Interviewer: What surface of the target does this antibody cover?

Designer: The target is a HalOD1 output domain-containing protein from Halomicrobium, and the antibody Fv covers its N-terminal segment, the helix that follows, a proline-rich stretch and an acidic patch beyond that. Every structure and binding effect here is computed, and none is measured.

Interviewer: The target sequence is MEDRQPITQRVVRAVASQTESDPLELPPLGRAVDVDALDKVEEISGETTVQFDYAGHTITVHDDETIDLLRSSDHGVQA

The starting antibody is VH: EVQLVQSGAEVKKPGESLKISCKGSGYTFTNYYIGWVRQMPGKGLEWMGIIDPESSNARYSPSFQGQVTISADKSISTAYLQWSSLKASDTAMYYCARRDGADLGLPFWGQGTLVTVSS VL: DIQMTQSPSSLSASVGDRVTITCRASQSVGRMLNWYQQKPGKAPKLLIYAASKLQSGVPSRFSGSGSGTDFTLTISSLQPEDFATYYCQQTFEYPLTFGQGTKVEVK

In silico complex, binder last:
């Protein structure tokens, strides 16, 4: 079985793919979220999610490690 | 078991080219960045740059931009550090290292490649 | 670029001593600070990540603290195998700079 890509790398690559940019041009993810909390999301049962803003997106990581991206311009027109 | 195995020590003259290697095993090579770190004799650790082996795109410390080339061949799980024209001041130990988390820390290191450049 | 300055540059200690090493960043790095140990002729070994979190397999006598610009590595009771050079590294922004190192020598 192949090694699973770390959730942190998956987030960075997902945002880079969404913006058609290079992952290494994005800021280190640890500036936006407690990376230890993100690494442990799969260990917490129930409906636990981790939500944070990163590189112009609202990121939601679910306990099954699925990742939702919402571009802040699509999300953030709230007065 | 995650392993990074580097190519052997090199003795070179100024002006010669050199390409040293770092082969990853025991993991999916393209899932993790590889970093390069220089340590001059008797000196501290210097971060040189990092590569995403999936895309082969690299990012360099300003001190090393234009001085070295970082590359990877994902078909053989290998990263490279390359000079087109070595200088005596390039004499150092060179380490490759792999991260294991979001914090870009480096828990996995190669054994180092000693490069000696002397006339 | 963020400069990392360690203090002291070297120190002499005896087995059983409490050893404290500091690292100061030229600007805030939050908690994105790692500590490494290096023995002569060997690759560095990650000890602490995220300022205070102990890497797997590292003895609990090692601890890290701090946030922002000022960080501390503490060895609660120095063991013979702890004589080495210690480096901090920030991972807040590229380039991911190291401190200049602190050598812990036998007294």
């Amino acid at each position: 079985m192949e090694d699973r890509q770390p959730i942190t790398q998956r987030v960075v690559r997902a945002v880079a793919s969404q913006t058609e940019s290079d992952p290494l041009e994005l800021p280190p993810l640890g500036r936006a979220v407690d990376v230890d909390a993100l690494d442990k999301v799969e260990e917490i049962s129930g409906e636990t999610t981790v939500q944070f803003d990163y590189a112009g997106h609202t990121i939601t990581v679910h306990d099954d490690e699925t990742i939702d991206l919402l571009r802040s311009s699509d999300h953030g027109v709230q007065a | 078991e995650v392993q990074l195995v580097q190519s052997g020590a090199e003795v070179k003259k100024p002006g010669e080219s050199l390409k040293i290697s770092c082969k990853g095993s025991g993991y999916t090579f393209t899932n993790y960045y590889i970093g390069w770190v220089r340590q001059m004799p008797g000196k501290g650790l210097e971060w040189m740059g990092i590569i995403d082996p999936e895309s082969s795109n690299a990012r360099y410390s300003p001190s090393f931009q234009g001085q070295v080339t970082i590359s990877a061949d994902k078909s053989i799980s290998t990263a490279y550090l390359q000079w087109s024209s070595l200088k005596a001041s390039d004499t150092a130990m060179y380490y490759c290292a792999r991260r294991d988390g979001a914090d870009l820390g480096l828990p996995f290191w190669g054994q180092g490649t000693l490069v000696t450049v002397s006339s | 670029d963020i400069q990392m300055t360690q203090s002291p540059s070297s120190l002499s200690a005896s087995v059983g001593d409490r050893v404290t090493i500091t690292c100061r960043a030229s600007q805030s790095v939050g908690r994105m600070l790692n500590w490494y140990q290096q023995k002569p002729g060997k690759a560095p070994k990650l000890l602490i990540y995220a300022a205070s979190k102990l890497q797997s397999g590292v003895p609990s006598r090692f601890s890290g603290s701090g946030s922002g610009t000022d960080f501390t590595l503490t060895i609660s009771s120095l063991q013979p195998e702890d004589f080495a050079t210690y480096y901090c590294q920030q991972t807040f922004e590229y380039p991911l700079t190291f401190g200049q190192g602190t050598k812990v020598e036998v007294k």

With numbering sequential along the heavy chain (HC) and the light chain (LC), what does HC Asp52Arg do?

Designer: Asp52, in CDR-H2, forms a salt bridge with target Arg13 but also lies near the like charge of target Asp22. Reversing its charge is predicted to be harmful. The arginine pairs with Asp22 and lies against Pro23 and Leu24, but now faces the positive Arg13. Although HC Glu54 picks up a salt bridge to Arg13, HC Thr30 loses its backbone hydrogen bond there. Arg13 appears to be the better partner for this position.

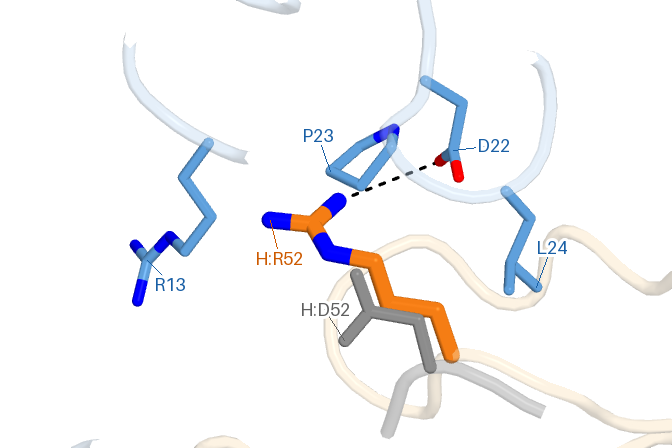
HC Asp52Arg near target Arg13, Asp22, Pro23 and Leu24, with the old side chain gray, the new one orange and target residues blue. Dashes in these pictures mark polar contacts in a single prediction; some don't hold up in repeat predictions, and the text doesn't count them.

Interviewer: What about HC Ile50Trp/Asn57Met?

Designer: In the same loop, Ile50 rests against target Leu24 and Asn57 against target Asp22. The pair is predicted to be severely damaging. The mutant cannot be placed on the target with confidence, so there are no reliable new contacts to read. Tryptophan may crowd Leu24, and methionine may suit an acidic neighbour poorly, but their effects cannot be separated.

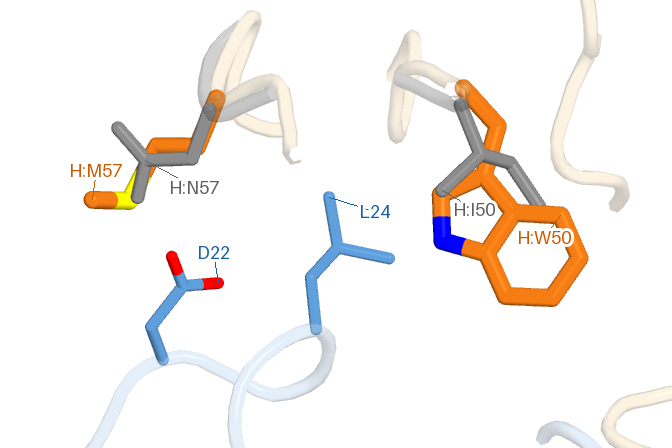
HC Ile50Trp/Asn57Met with target Asp22 and Leu24.

Interviewer: And HC Tyr27Ser?

Designer: Tyr27, in CDR-H1, only grazes target Asp3. The mutation is predicted to be harmless, with no clear gain. Serine grazes Asp3 too, and HC Thr28 adds a hydrogen bond to that residue. The ring seems to contribute little to the interface, and the starting design remains the running best.

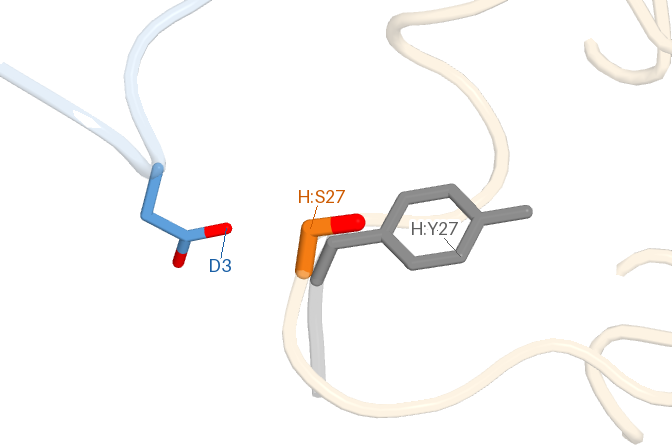
HC Tyr27Ser beside target Asp3.

Interviewer: How does HC Gly105Ala fare?

Designer: Gly105, in CDR-H3, has no lasting contact with the target. This mutant is predicted to bind more tightly and becomes the running best. Alanine makes no lasting contact either, though HC Thr28 gains hydrogen bonds to target Asp3 in another loop. The local contacts don't explain the gain. Alanine allows fewer backbone shapes than glycine, so it may steady CDR-H3.

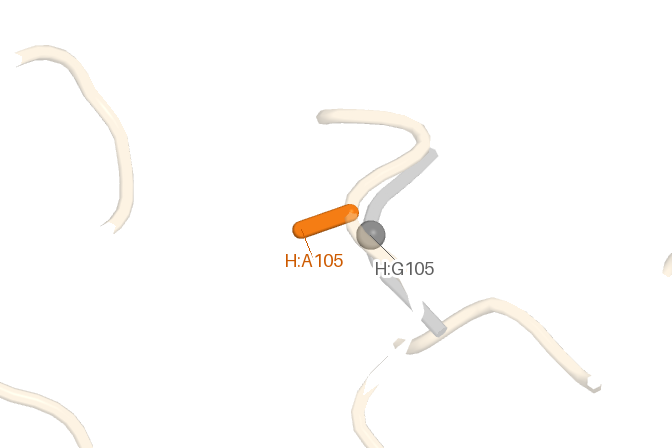
HC Gly105Ala, with no target residue near enough to be drawn.

Interviewer: With Ala105 in place, what happens with HC Tyr33Trp?

Designer: Tyr33, in CDR-H1, hydrogen-bonds to target Gln9 and lies against both Gln9 and Leu24. The swap is predicted to be tolerated, about level with the running best, and is not kept. Tryptophan gives up the hydrogen bond but extends its contact to Val12 and Pro23. Broader hydrophobic contact plausibly offsets the lost polar one.

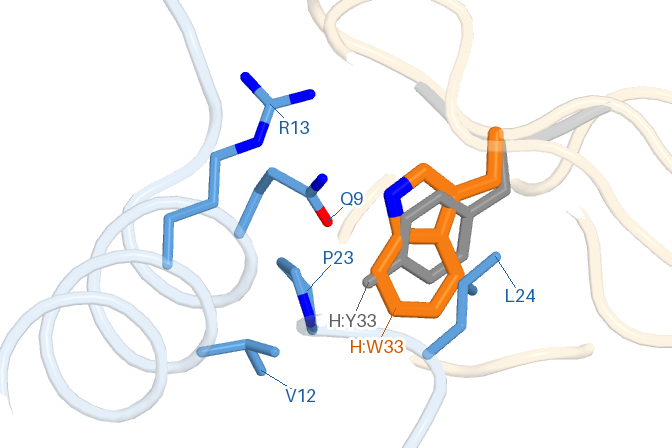
HC Tyr33Trp among target Gln9, Val12, Arg13, Pro23 and Leu24.

Interviewer: And next door, HC Tyr32Trp?

Designer: Tyr32 sits against target Pro6. This mutant scores below the running best. Tryptophan still meets Pro6 and adds no new partner, so the contacts offer no clear cause. The broad, rigid double ring may be awkward to accommodate.

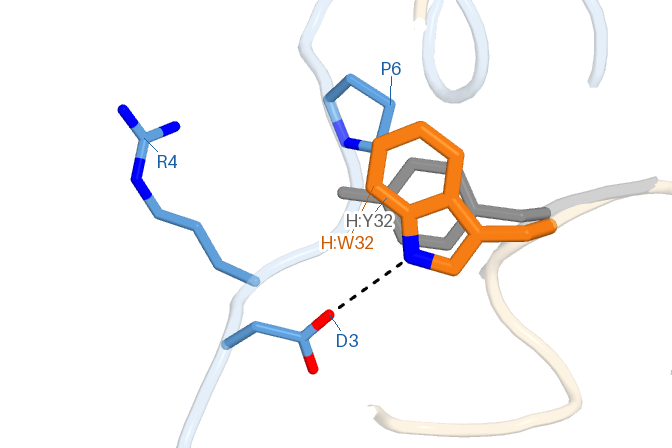
HC Tyr32Trp near target Asp3, Arg4 and Pro6.

Interviewer: What about HC Tyr32Met?

Designer: Here methionine replaces that same tyrosine against Pro6, and it is predicted to be harmless. It keeps the Pro6 contact, which suggests that a flexible hydrophobic side chain serves as well as the ring. With nothing gained, Tyr32 stays.

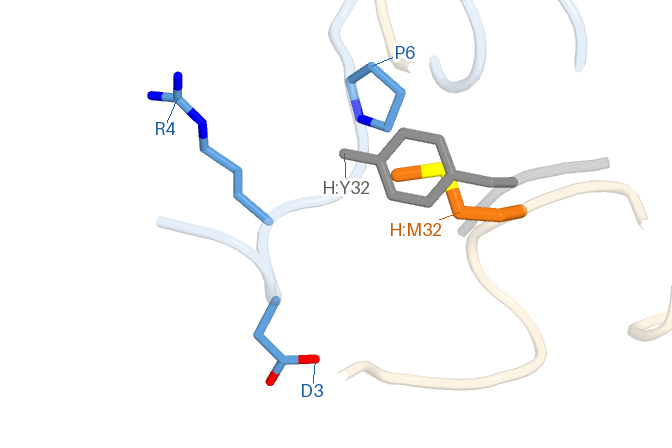
HC Tyr32Met near target Asp3, Arg4 and Pro6.

Interviewer: What does HC Ser55Asn do?

Designer: Ser55, in CDR-H2, hydrogen-bonds to target Asp22. Asparagine is predicted to stabilize the complex, and it joins Ala105 in the running best. The bond to Asp22 persists, and the longer amide may reach the carboxylate at a better angle. LC Tyr49 also gains a hydrogen bond to target Asp36, but that bond appears with HC Tyr33Trp too, without a net benefit, so it may not be the cause.

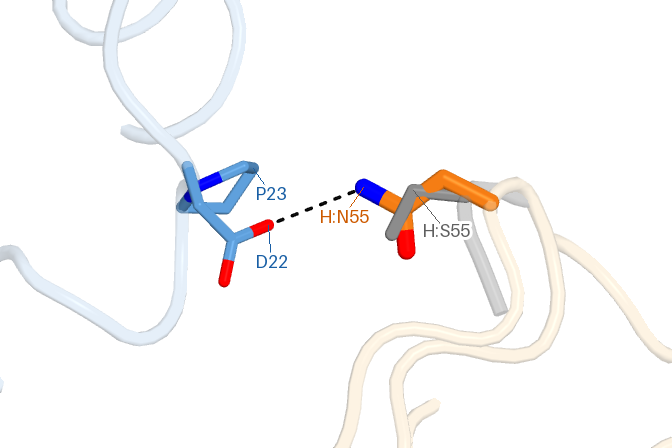
HC Ser55Asn beside target Asp22 and Pro23.

Interviewer: How about HC Ala58Trp/LC Tyr94Trp?

Designer: HC Ala58, in CDR-H2, just brushes target Leu24, while LC Tyr94, in CDR-L3, lies against target Pro28. Together the mutations are predicted to destabilize the complex greatly. LC Trp94 keeps Pro28 and hydrogen-bonds to the backbone of Leu26, while HC Trp58 only skims Asp22 and Leu24. Meanwhile HC Asn55 loses its bond to Asp22, and HC Asp52 its contact with Leu24. The added bulk may displace CDR-H2, though neither tryptophan can be blamed alone.

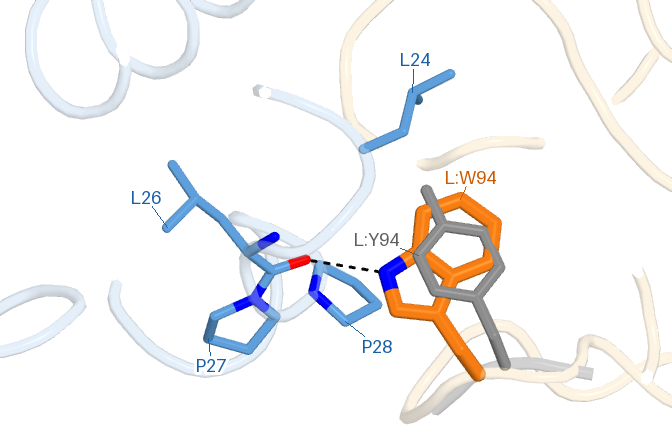
LC Tyr94Trp with target Leu24, Leu26, Pro27 and Pro28.

Interviewer: And LC Phe92Trp?

Designer: Phe92, in CDR-L3, lies against target Arg31 and hydrogen-bonds to it through its own backbone. The predicted effect is neutral, and the mutation is not kept. Tryptophan preserves both interactions, and LC Glu93 gains a salt bridge to Arg31 without a net benefit. Either ring seems an adequate surface for the arginine.

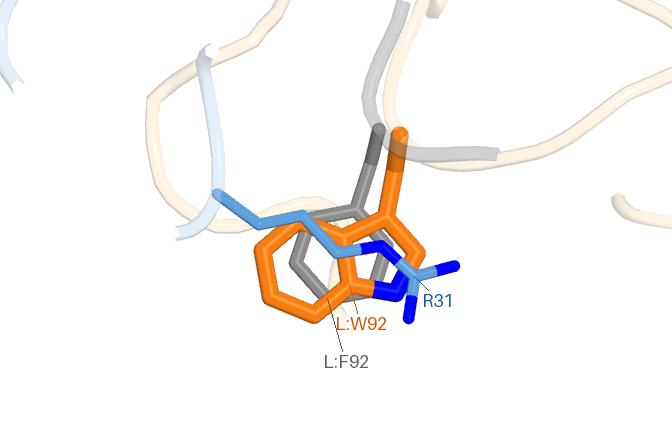
LC Phe92Trp beside target Arg31.

Interviewer: What happens with HC Asp52Leu?

Designer: In the running best, Asp52 still pairs with target Arg13 near Asp22, and it also touches Leu24. The mutant is predicted to bind much more weakly. Leucine contacts Pro23 instead, and HC Tyr33 loses its hydrogen bond to target Gln9. HC Glu54 again forms a salt bridge with Arg13, and again this falls short. Both replacements remove the repulsion from Asp22, which suggests that the Asp52 salt bridge is worth more than that repulsion costs.

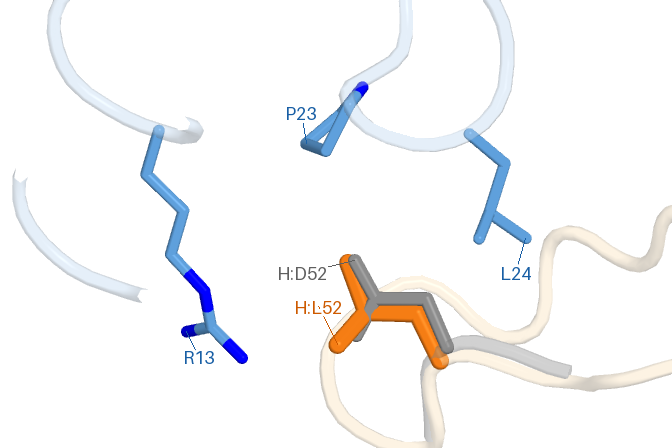
HC Asp52Leu near target Arg13, Pro23 and Leu24.

Interviewer: And HC Asp103Glu?

Designer: Asp103, in CDR-H3, rests against target Val35. The mutation is predicted to be harmful. Glutamate has the same charge but holds no lasting contact with the target. Its extra methylene probably makes it too long or too mobile to settle where aspartate does.

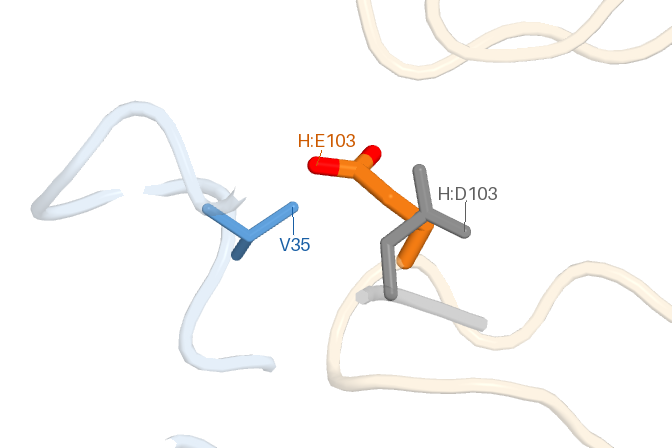
HC Asp103Glu near target Val35.

Interviewer: What about LC Glu93Pro?

Designer: Glu93, in CDR-L3, lightly touches target Pro28 and Arg31. Proline here scores below the running best. It has no lasting target contact, and the surrounding contacts shift: LC Met32 meets target Pro28 and LC Phe92 meets Pro27, while HC Asn55 loses its bond to Asp22 and HC Arg59 its packing with Leu24. Proline's constrained backbone may reshape the loop and tilt the whole interface.

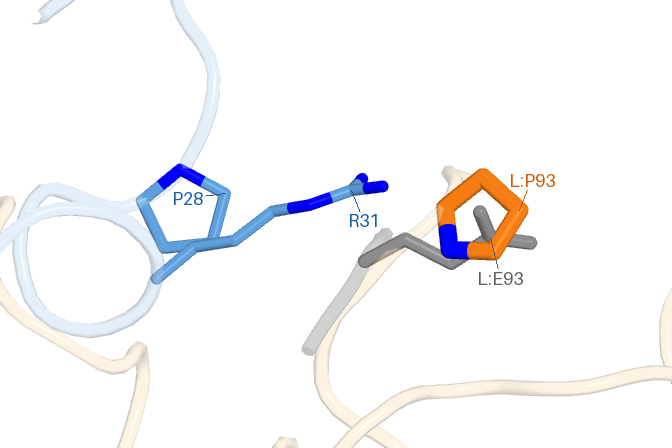
LC Glu93Pro near target Pro28 and Arg31.

Interviewer: How does HC Asn31Leu fare?

Designer: Asn31, in CDR-H1, lies against target Gln5. Leucine is predicted to destabilize the complex, even though it spreads over Asp3, Arg4 and Gln5. Those residues are charged or polar, so a purely aliphatic side chain may shield them from water while offering nothing in return.

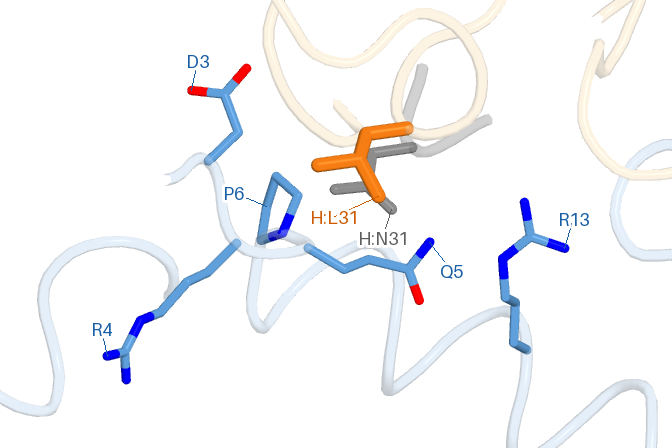
HC Asn31Leu with target Asp3, Arg4, Gln5, Pro6 and Arg13.

Interviewer: And HC Asn31Tyr/Gly101Ser?

Designer: Asn31 again starts against target Gln5, and Gly101, in CDR-H3, skims target Thr8 and Asp39. This pair is predicted to be advantageous and becomes the running best. Tyr31 covers Asp3, Arg4 and Gln5 and also reaches Pro6, while Ser101 brushes Thr8, Val35 and Asp39. HC Thr28 loses its backbone bond to Asp3. A flat ring with a polar tip may suit this segment better than leucine does, and serine may steady CDR-H3, but neither mutation appears alone, so the credit belongs to the pair.

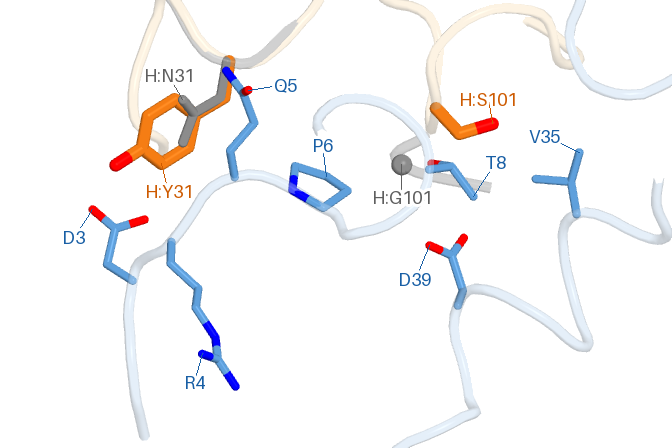
HC Asn31Tyr/Gly101Ser with target Asp3, Arg4, Gln5, Pro6, Thr8, Val35 and Asp39.

Interviewer: Which design is best overall?

Designer: The one carrying HC Asn31Tyr/Ser55Asn/Gly101Ser/Gly105Ala. It is predicted to bind far more tightly than the starting antibody, and its interface is modelled with confidence.

Its sequence is VH: EVQLVQSGAEVKKPGESLKISCKGSGYTFTYYYIGWVRQMPGKGLEWMGIIDPENSNARYSPSFQGQVTISADKSISTAYLQWSSLKASDTAMYYCARRDSADLALPFWGQGTLVTVSS VL: DIQMTQSPSSLSASVGDRVTITCRASQSVGRMLNWYQQKPGKAPKLLIYAASKLQSGVPSRFSGSGSGTDFTLTISSLQPEDFATYYCQQTFEYPLTFGQGTKVEVK

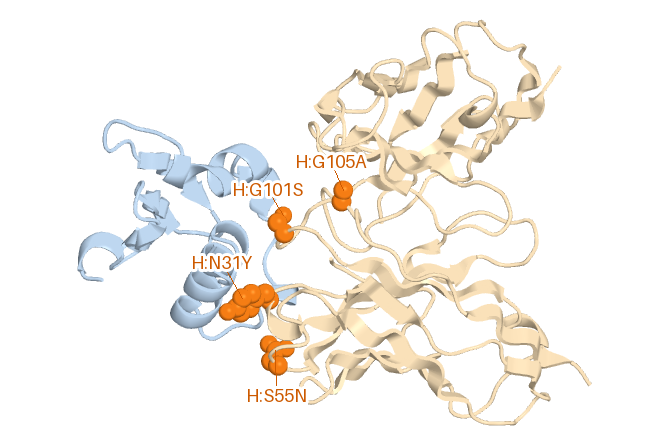
The whole final complex, with the target pale blue, the antibody pale orange and side chains that differ from the start shown as orange spheres.

Interviewer: So what does this target want from a binder?

Designer: The predictions favor aspartate at HC 52 facing target Arg13, with neutral hydrogen-bonding side chains, HC Asn55 and Asn57, at target Asp22. Target Leu24 is enclosed by HC Tyr33, Ile50 and Arg59, and HC 33 accepts either tyrosine or tryptophan. For the target's N-terminal segment, they favor tyrosine or methionine at HC 32, and HC Tyr31 together with Ser101. In CDR-H3 they favor the short Asp103, and alanine over glycine at 105.

On the light chain, the favored design has an aromatic ring at LC 92 against target Arg31 and LC Tyr94 against target Pro28. LC Lys53 and Tyr49 serve the acidic patch of Asp34 and Asp36, although no mutant probes them.

The predictions disfavor arginine or leucine at HC 52, leucine at HC 31, tryptophan at HC 32, glutamate at HC 103, proline at LC 93, and the bulky paired mutations around target Leu24. Extra contacts alone are a poor guide here, since the predicted gains all leave the interactions with Arg13, Asp22 and Leu24 in place.